Researcher: The target is a phosphoesterase from Bacillota: MKTMIIFSDTHGHREGIERLMPLFSENDYVIHLGDGAGDMREVVNAFPEKVFVCQGNCDFVPALSEGELEVEGVKIFFCHGHRYRVKSELSSLAEEARRRGCRVALYGHTHRADISEEGGVLLVNPGSLRRPAGEGGGYCYLTVEGEKVYPVLVGESVY

The starting minibinder is: MARRRRRSRRRARRRLILRRGLRRIVEEVLEELEERGLDDLDSKPIQIYEDEDGDIRIRVTYYDEDGEEKSFDLD

A model of the two together, with the target as the first chain:
Amino acid sequence: MKTMIIFSDTHGHREGIERLMPLFSENDYVIHLGDGAGDMREVVNAFPEKVFVCQGNCDFVPALSEGELEVEGVKIFFCHGHRYRVKSELSSLAEEARRRGCRVALYGHTHRADISEEGGVLLVNPGSLRRPAGEGGGYCYLTVEGEKVYPVLVGESVY
Amino acid sequence: MARRRRRSRRRARRRLILRRGLRRIVEEVLEELEERGLDDLDSKPIQIYEDEDGDIRIRVTYYDEDGEEKSFDLD
């Protein structure tokens, strides 16, 4: 079993990241999907081999435009999502993931936690860690075991 | 007395979830899926959230053979 902590759209909310810090040492991967890439400086310094940070539309620091991981035979695509118009529809994101042979696409940008599936691609958005009122938020704990994927959306009121 | 017990149960459930950890929660979901004959599915969304009564819920969502969305809760 491999495990990942996935969160997004922190927008300067470092206190939320600090509350998650104990999880980063205990998990195999940490992914920040953008819009707050600069908030990750301390996390990248502490865990340079397992942390991946995407550049969102509000980021001006160097970060990944997008990326892929292969975990337990499952290919996982990740990006902020703004370049795939995820606020309008998810079809372009799903199509790109399929083109890459990815079964999972991780995205942010909408600030809405969501898990859906399109064309055999599992589409996962952790929402915003900063949490805007009424839109939901938190982080995603994702496990991969035996080519099976189990995303867990952990709501802001829990953590 | 019933109100005090209810609030104590809520705090105990939150501490139980935190002490068990997310890995153990996923393992319990996998056991339940096997008991239900649903362990052949490739992915299962899990949600951990607080309901309107302040209780922590663990909900598992899956799609049946007809493509319809189904769900169940762990205690």

Modeller: Every structure and binding change here is computed, reflecting how a prediction rates each variant's interface, and none is measured.

Researcher: The first candidate combines Arg14Tyr and Ile48Met in the binder. Arg14 grazes the target's Ser157, while Ile48 rests against Val152 and Val158 and pairs its backbone with Leu153 and Gly155. What happens?

Modeller: The calculation disfavors it and cannot place the binder reliably. Flexible methionine may fit that strand poorly, but neither swap can be singled out.

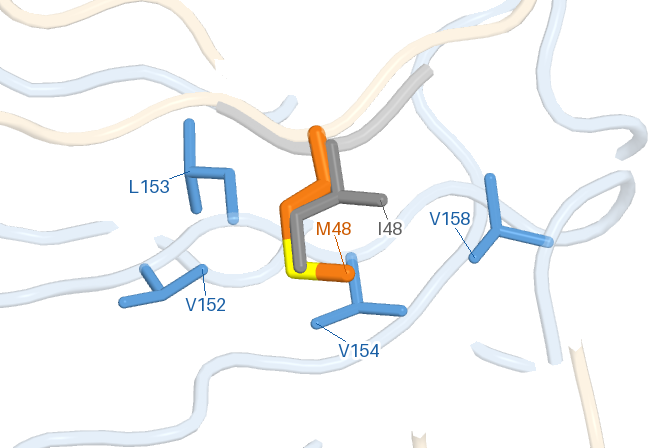
Ile48Met near Val152, Leu153, Val154 and Val158, with the old side chain gray, the new one orange and target residues blue. In every panel, a dashed line is a polar contact in that particular model; the text follows the consensus of the predictions, so the two can differ.

Researcher: And Arg23Val? This helix arginine touches the target's Met1, and its backbone hydrogen-bonds to Tyr141.

Modeller: It is disfavored. Valine keeps Met1 but loses the hydrogen bond, and the binder's Val26 leaves the target's Thr143. A short, branched residue may seat this helix less well.

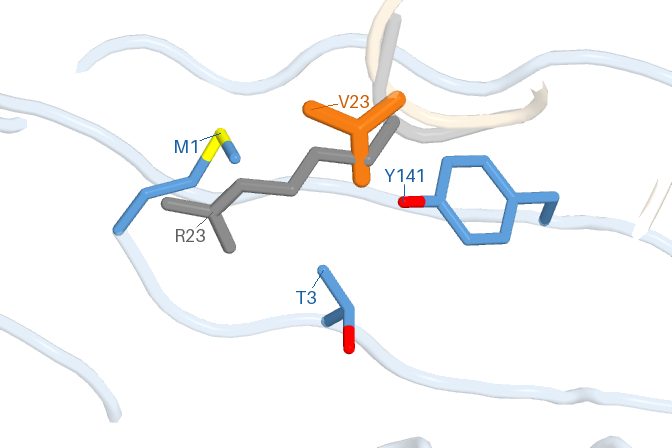
Arg23Val beside the target's Met1, Thr3 and Tyr141.

Researcher: What about Leu18Gln, in the first helix? Leu18 has no lasting contact with the target.

Modeller: The calculation strongly favors it, making it the parent. Glutamine has no lasting contact either, but the pose shifts: the binder's Ile17, Leu22 and Glu27 reach the target's Tyr159, Leu23 and Met1 respectively, while some other contacts lapse. The benefit seems indirect.

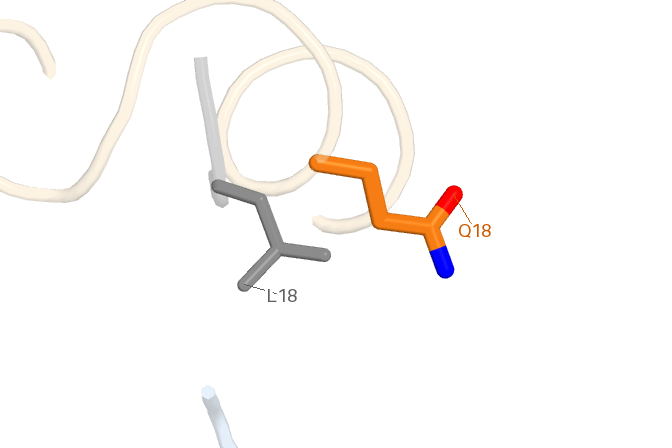
Leu18Gln, with the old binder laid onto the new pose and no target residue close enough to draw.

Researcher: Leu30, in the second helix, lies against the target's Thr143 and Tyr150. How does Leu30Lys fare?

Modeller: This candidate is disfavored. Lysine keeps Tyr150 and forms a salt bridge with the target's Glu145, but the binder moves, giving up its new contacts with Tyr159, Leu23 and Met1. Those losses may outweigh the bridge.

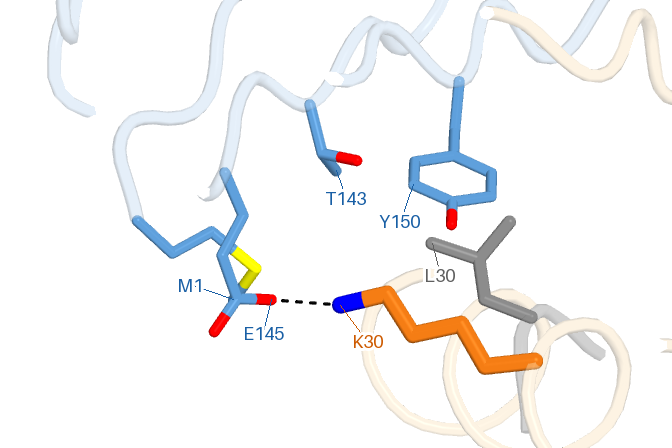
Leu30Lys near the target's Thr143, Glu145 and Tyr150.

Researcher: Take Leu41Tyr with Glu50Phe. The loop leucine touches the target's Val149, and the strand glutamate hydrogen-bonds to its Ser157.

Modeller: The pair is heavily disfavored. Tyrosine only skims Tyr150, phenylalanine lies against Ser157 and Val158 without the hydrogen bond, and the binder's Ile56 loses Val158. Lost polarity or added bulk could be responsible.

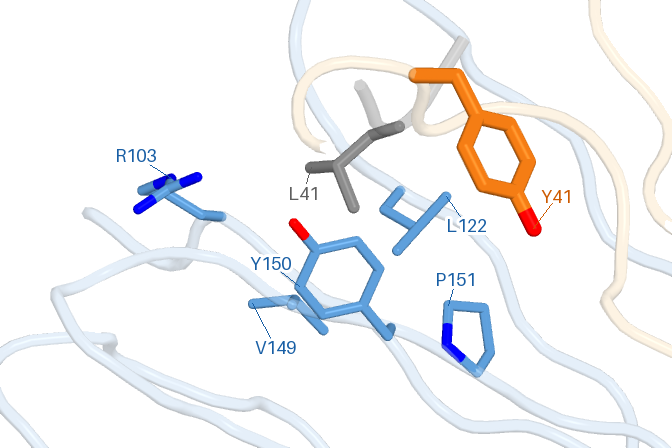
Leu41Tyr near the target's Val149, Tyr150 and Pro151.

Researcher: What of Glu27Arg with Leu41Phe? Glu27 touches the target's Met1, and Leu41 its Val149.

Modeller: The calculation is indifferent, so the parent stays. Arginine keeps Met1, and phenylalanine moves to Tyr150. A ring at 41 seems tolerable, at least in this pairing.

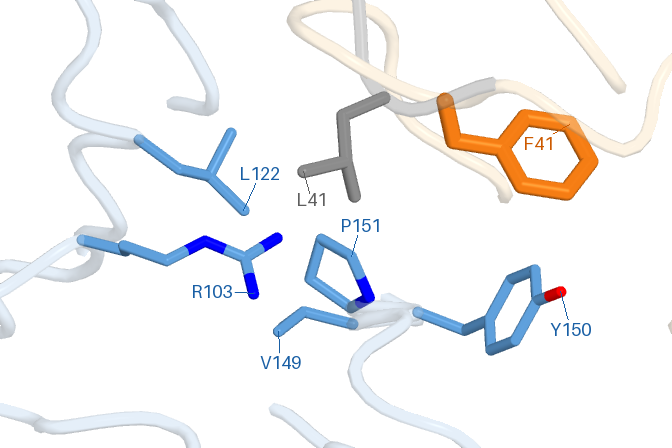
Leu41Phe near the target's Val149, Tyr150 and Pro151.

Researcher: And Arg23Phe with Arg59Asp? Arg23 now brushes the target's Met1, Thr3, Glu26 and Tyr141, while Arg59, on the second strand, has no stable contact.

Modeller: Together they are disfavored. Phenylalanine settles against Met1 and Thr3, and aspartate makes no stable contact. The binder's Glu27 loses Met1, and its Asp39 loses Tyr150. Either swap could be the cause.

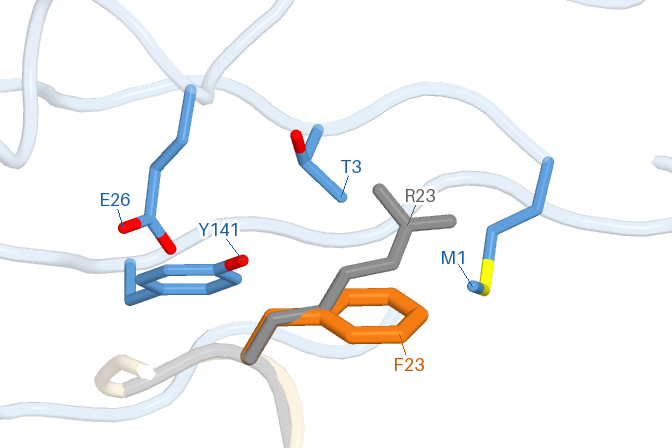
Arg23Phe among the target's Met1, Thr3, Glu26 and Tyr141.

Researcher: Ile48 sits against the target's Val152 and Val158, its backbone bonded to Leu153 and Gly155. What does Ile48Val do?

Modeller: The calculation disfavors it. Valine retains those contacts, yet others slip, including the salt bridge from the binder's Asp39 to the target's Lys148. Isoleucine's extra carbon may help seat the whole binder.

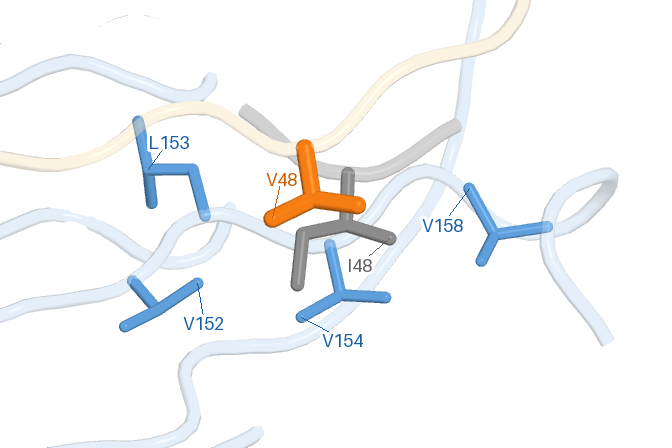
Ile48Val beside the target's Val152, Leu153, Val154 and Val158.

Researcher: How about Leu41Ala, trimming the side chain that touches the target's Val149?

Modeller: It is neither favored nor disfavored. Alanine no longer reaches the target, suggesting that the leucine's contact contributes little.

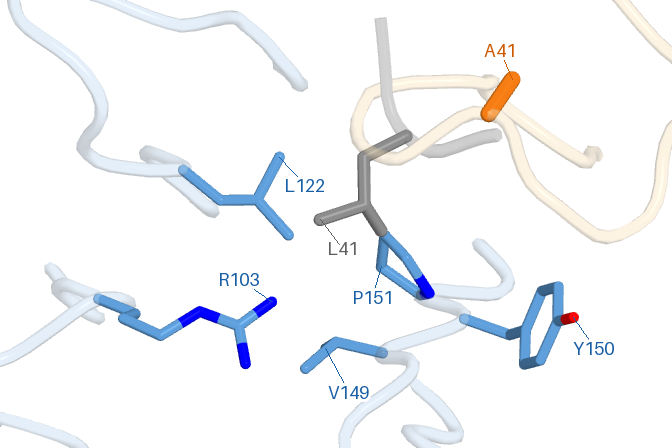
Leu41Ala near the target's Val149 and Tyr150.

Researcher: Consider Ile46Thr with Glu50Asp. Ile46 touches the target's Val152 and pairs its backbone with Leu153; Glu50 hydrogen-bonds to Ser157.

Modeller: Predicted binding is about level. Threonine keeps the backbone bond but loses Val152. Aspartate keeps Ser157 and adds contact with Val158, including a hydrogen bond to its backbone. Loss and gain may cancel.

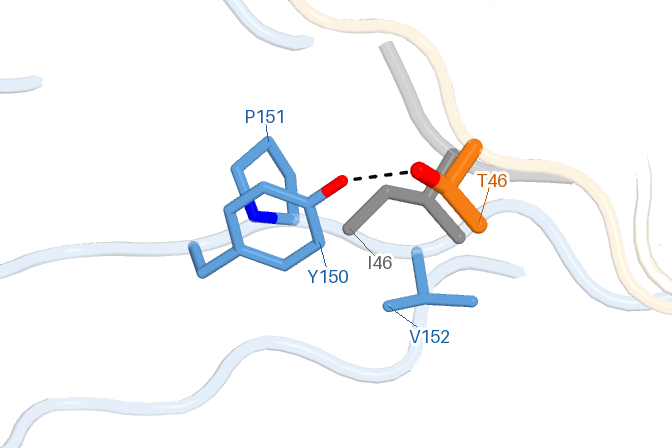
Ile46Thr beside the target's Tyr150, Pro151 and Val152.

Researcher: Gly21, just before the second helix, lightly touches the target's Glu26 and Tyr159. What comes of Gly21Gln?

Modeller: It is strongly disfavored, and no trustworthy pose emerges. The turn may need glycine's backbone freedom, or lack room for a side chain.

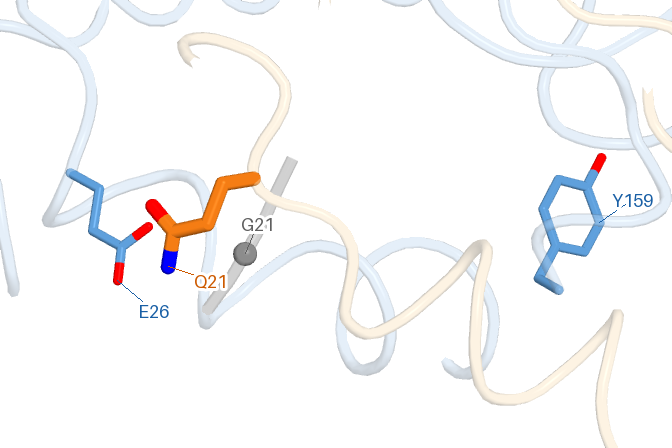
Gly21Gln near the target's Glu26 and Tyr159.

Researcher: And Ile17Asp? This first-helix isoleucine leans on the target's Tyr159.

Modeller: The calculation disfavors the swap. Aspartate loses the contact, probably because a short, charged group is a poor partner for an aromatic ring.

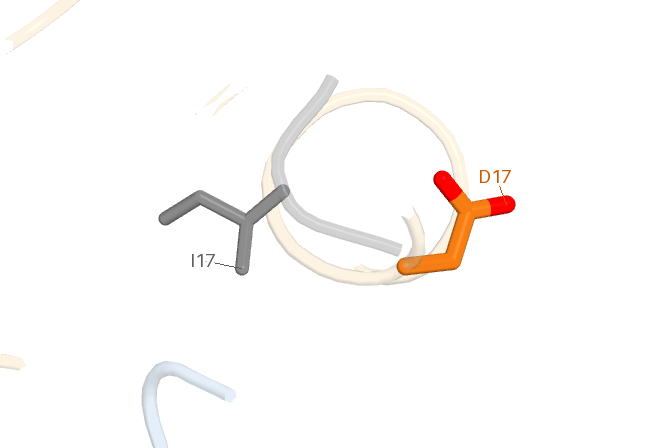
Ile17Asp, with the old binder laid onto the new pose and no target residue close enough to draw.

Researcher: The binder's loop residue Asp42 sits near the target's Glu117, also negative. Does Asp42Glu matter?

Modeller: The prediction hardly moves. Glutamate has no persistent contact with the target, so the repulsion was probably mild.

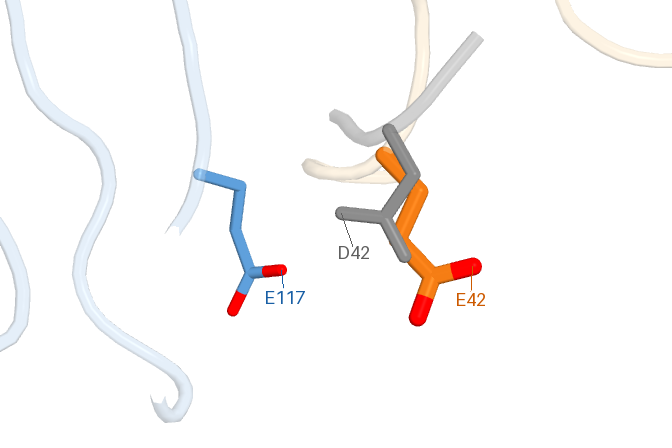
Asp42Glu near the target's Glu117.

Researcher: What about Leu22His? This second-helix leucine nestles among the target's Leu23, Tyr139, Tyr141, Val154 and Tyr159.

Modeller: It is disfavored by a wide margin. Histidine hydrogen-bonds to Tyr139 and still touches Leu23 and Tyr141, but loses Val154 and Tyr159, and neighboring binder residues lose contacts too. This hydrophobic patch apparently suits a polar ring poorly.

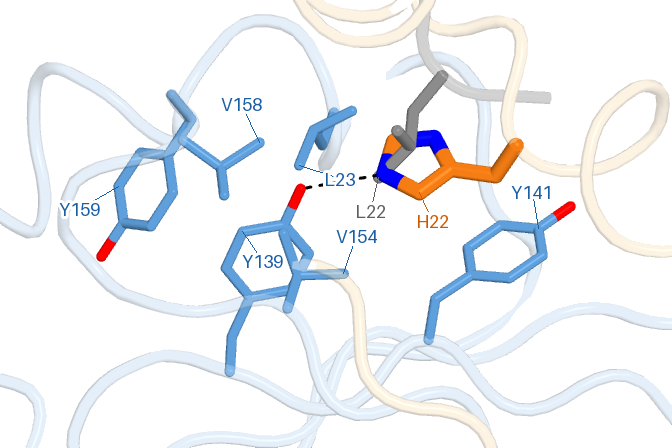
Leu22His among the target's Leu23, Tyr139, Tyr141, Val154 and Tyr159.

Researcher: Lys44, in the loop before the first strand, has no steady contact in this parent. How does Lys44Val fare?

Modeller: The calculation favors it, and it becomes the parent. Valine lies against the target's Tyr150 and pairs its backbone with Val149. The pose shifts, letting the backbones of the binder's Asp39 and Asp42 bond to Lys148 and Arg103 respectively, while the contacts with Tyr159, Leu23 and Glu27's partner Met1 go. Valine's taste for extended backbones may steady this stretch.

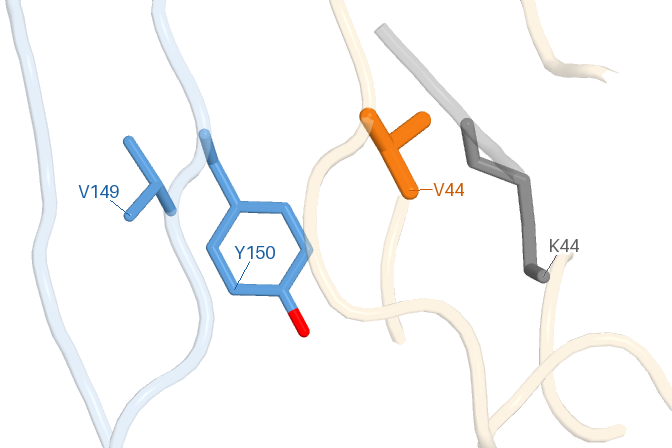
Lys44Val beside the target's Val149 and Tyr150, with the old binder laid onto the new pose.

Researcher: And Arg14Asp with Asp42Gln? Arg14 grazes the target's Ser157, and Asp42 bonds through its backbone to Arg103 and Val149.

Modeller: The calculation has no clear preference. Aspartate brushes Val158, and glutamine keeps the backbone bonds, which presumably depend little on the side chain.

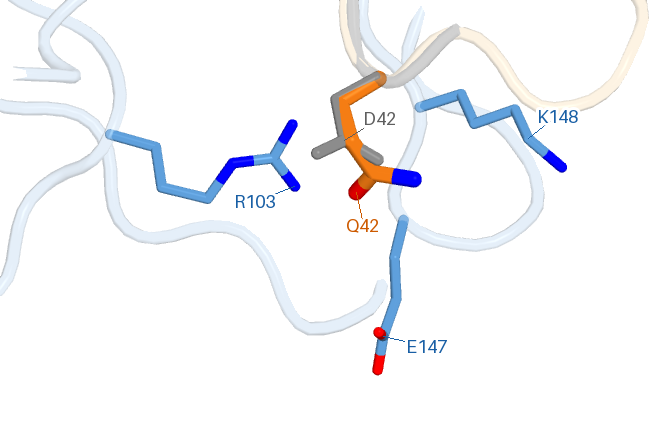
Asp42Gln near the target's Arg103, Glu147 and Lys148.

Researcher: What about Leu30Lys on this parent, with Tyr49Phe? Leu30 touches the target's Tyr150, and the strand residue Tyr49 skims its Val158.

Modeller: This pair is favored and is carried into a new parent. Lysine keeps Tyr150 and bridges to Glu145, although the binder's Glu27 also nears that negative charge. Phenylalanine still just skims Val158. The contacts lost with Leu30Lys earlier are already absent, so the bridge may now come cheaply, but Tyr49Phe could also contribute.

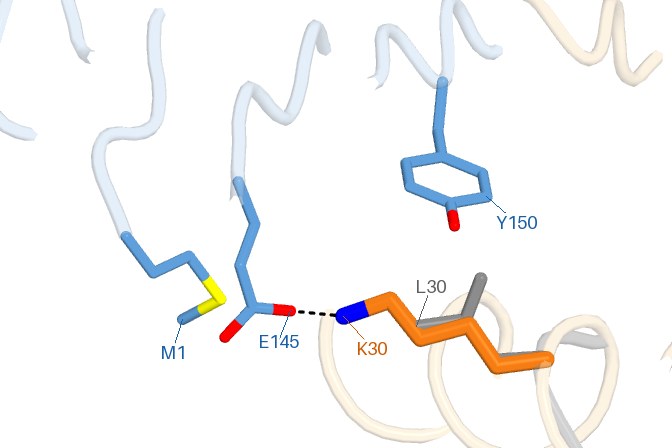
Leu30Lys near the target's Met1, Glu145 and Tyr150.

Researcher: Tyr63, on the second strand, just reaches the target's Glu117. What does Tyr63His do?

Modeller: It leaves the prediction essentially unchanged, and the parent stands. Histidine drops that faint contact, which seems dispensable.

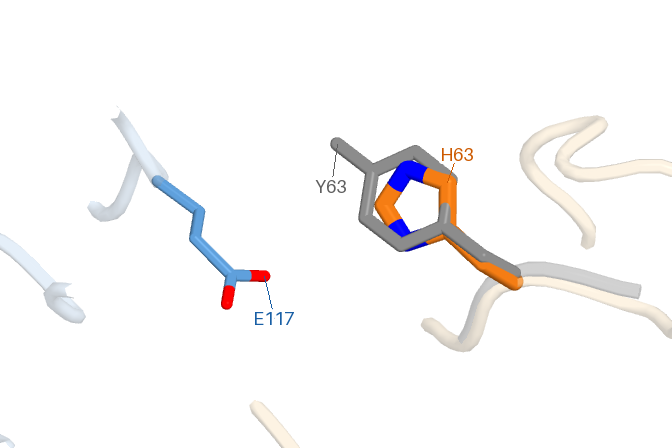
Tyr63His near the target's Glu117.

Researcher: Which design is best overall?

Modeller: The one carrying Leu18Gln, Leu30Lys, Lys44Val and Tyr49Phe. The calculation favors it far above the start and is confident of its interface. Its sequence is: MARRRRRSRRRARRRLIQRRGLRRIVEEVKEELEERGLDDLDSVPIQIFEDEDGDIRIRVTYYDEDGEEKSFDLD

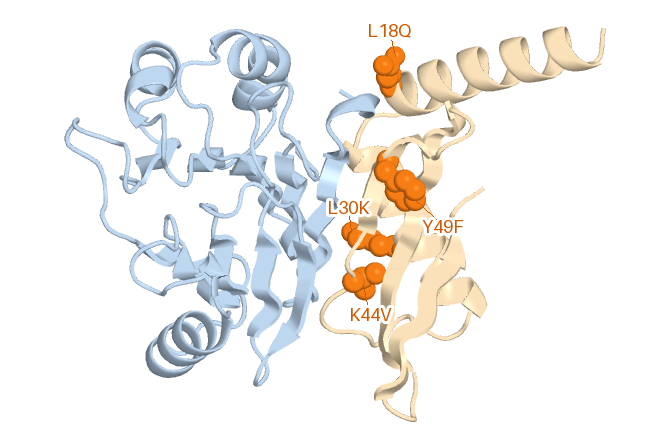
The final complex, with the target pale blue, the binder pale orange and side chains that differ from the start as orange spheres.

Researcher: So what does this target want from a binder?

Modeller: The predictions favor a binder that pairs its backbone, at 42, 44, 46 and 48, along the target's stretch from Val149 to Gly155. They favor valine at 44 against Tyr150, and isoleucine at 48 against Val152, Val154 and Val158.

Alongside, a helix covers the target's Tyr139, Tyr141 and Tyr150 with the hydrophobic Leu22 and Val26. That helix does best with glycine at 21 just before it and arginine kept at 23. Lysine at 30 can reach the target's Glu145, but is favored only in the company of Val44 and Phe49. Glutamine at 18 appears to help indirectly, while 41, 42 and 63 tolerate some change.

The predictions argue against a polar ring at 22, glutamine at 21, valine at 23 or 48, and aspartate at 17 when that position faces Tyr159. They also warn against gaining a hydrogen bond or salt bridge at the expense of the surrounding hydrophobic fit.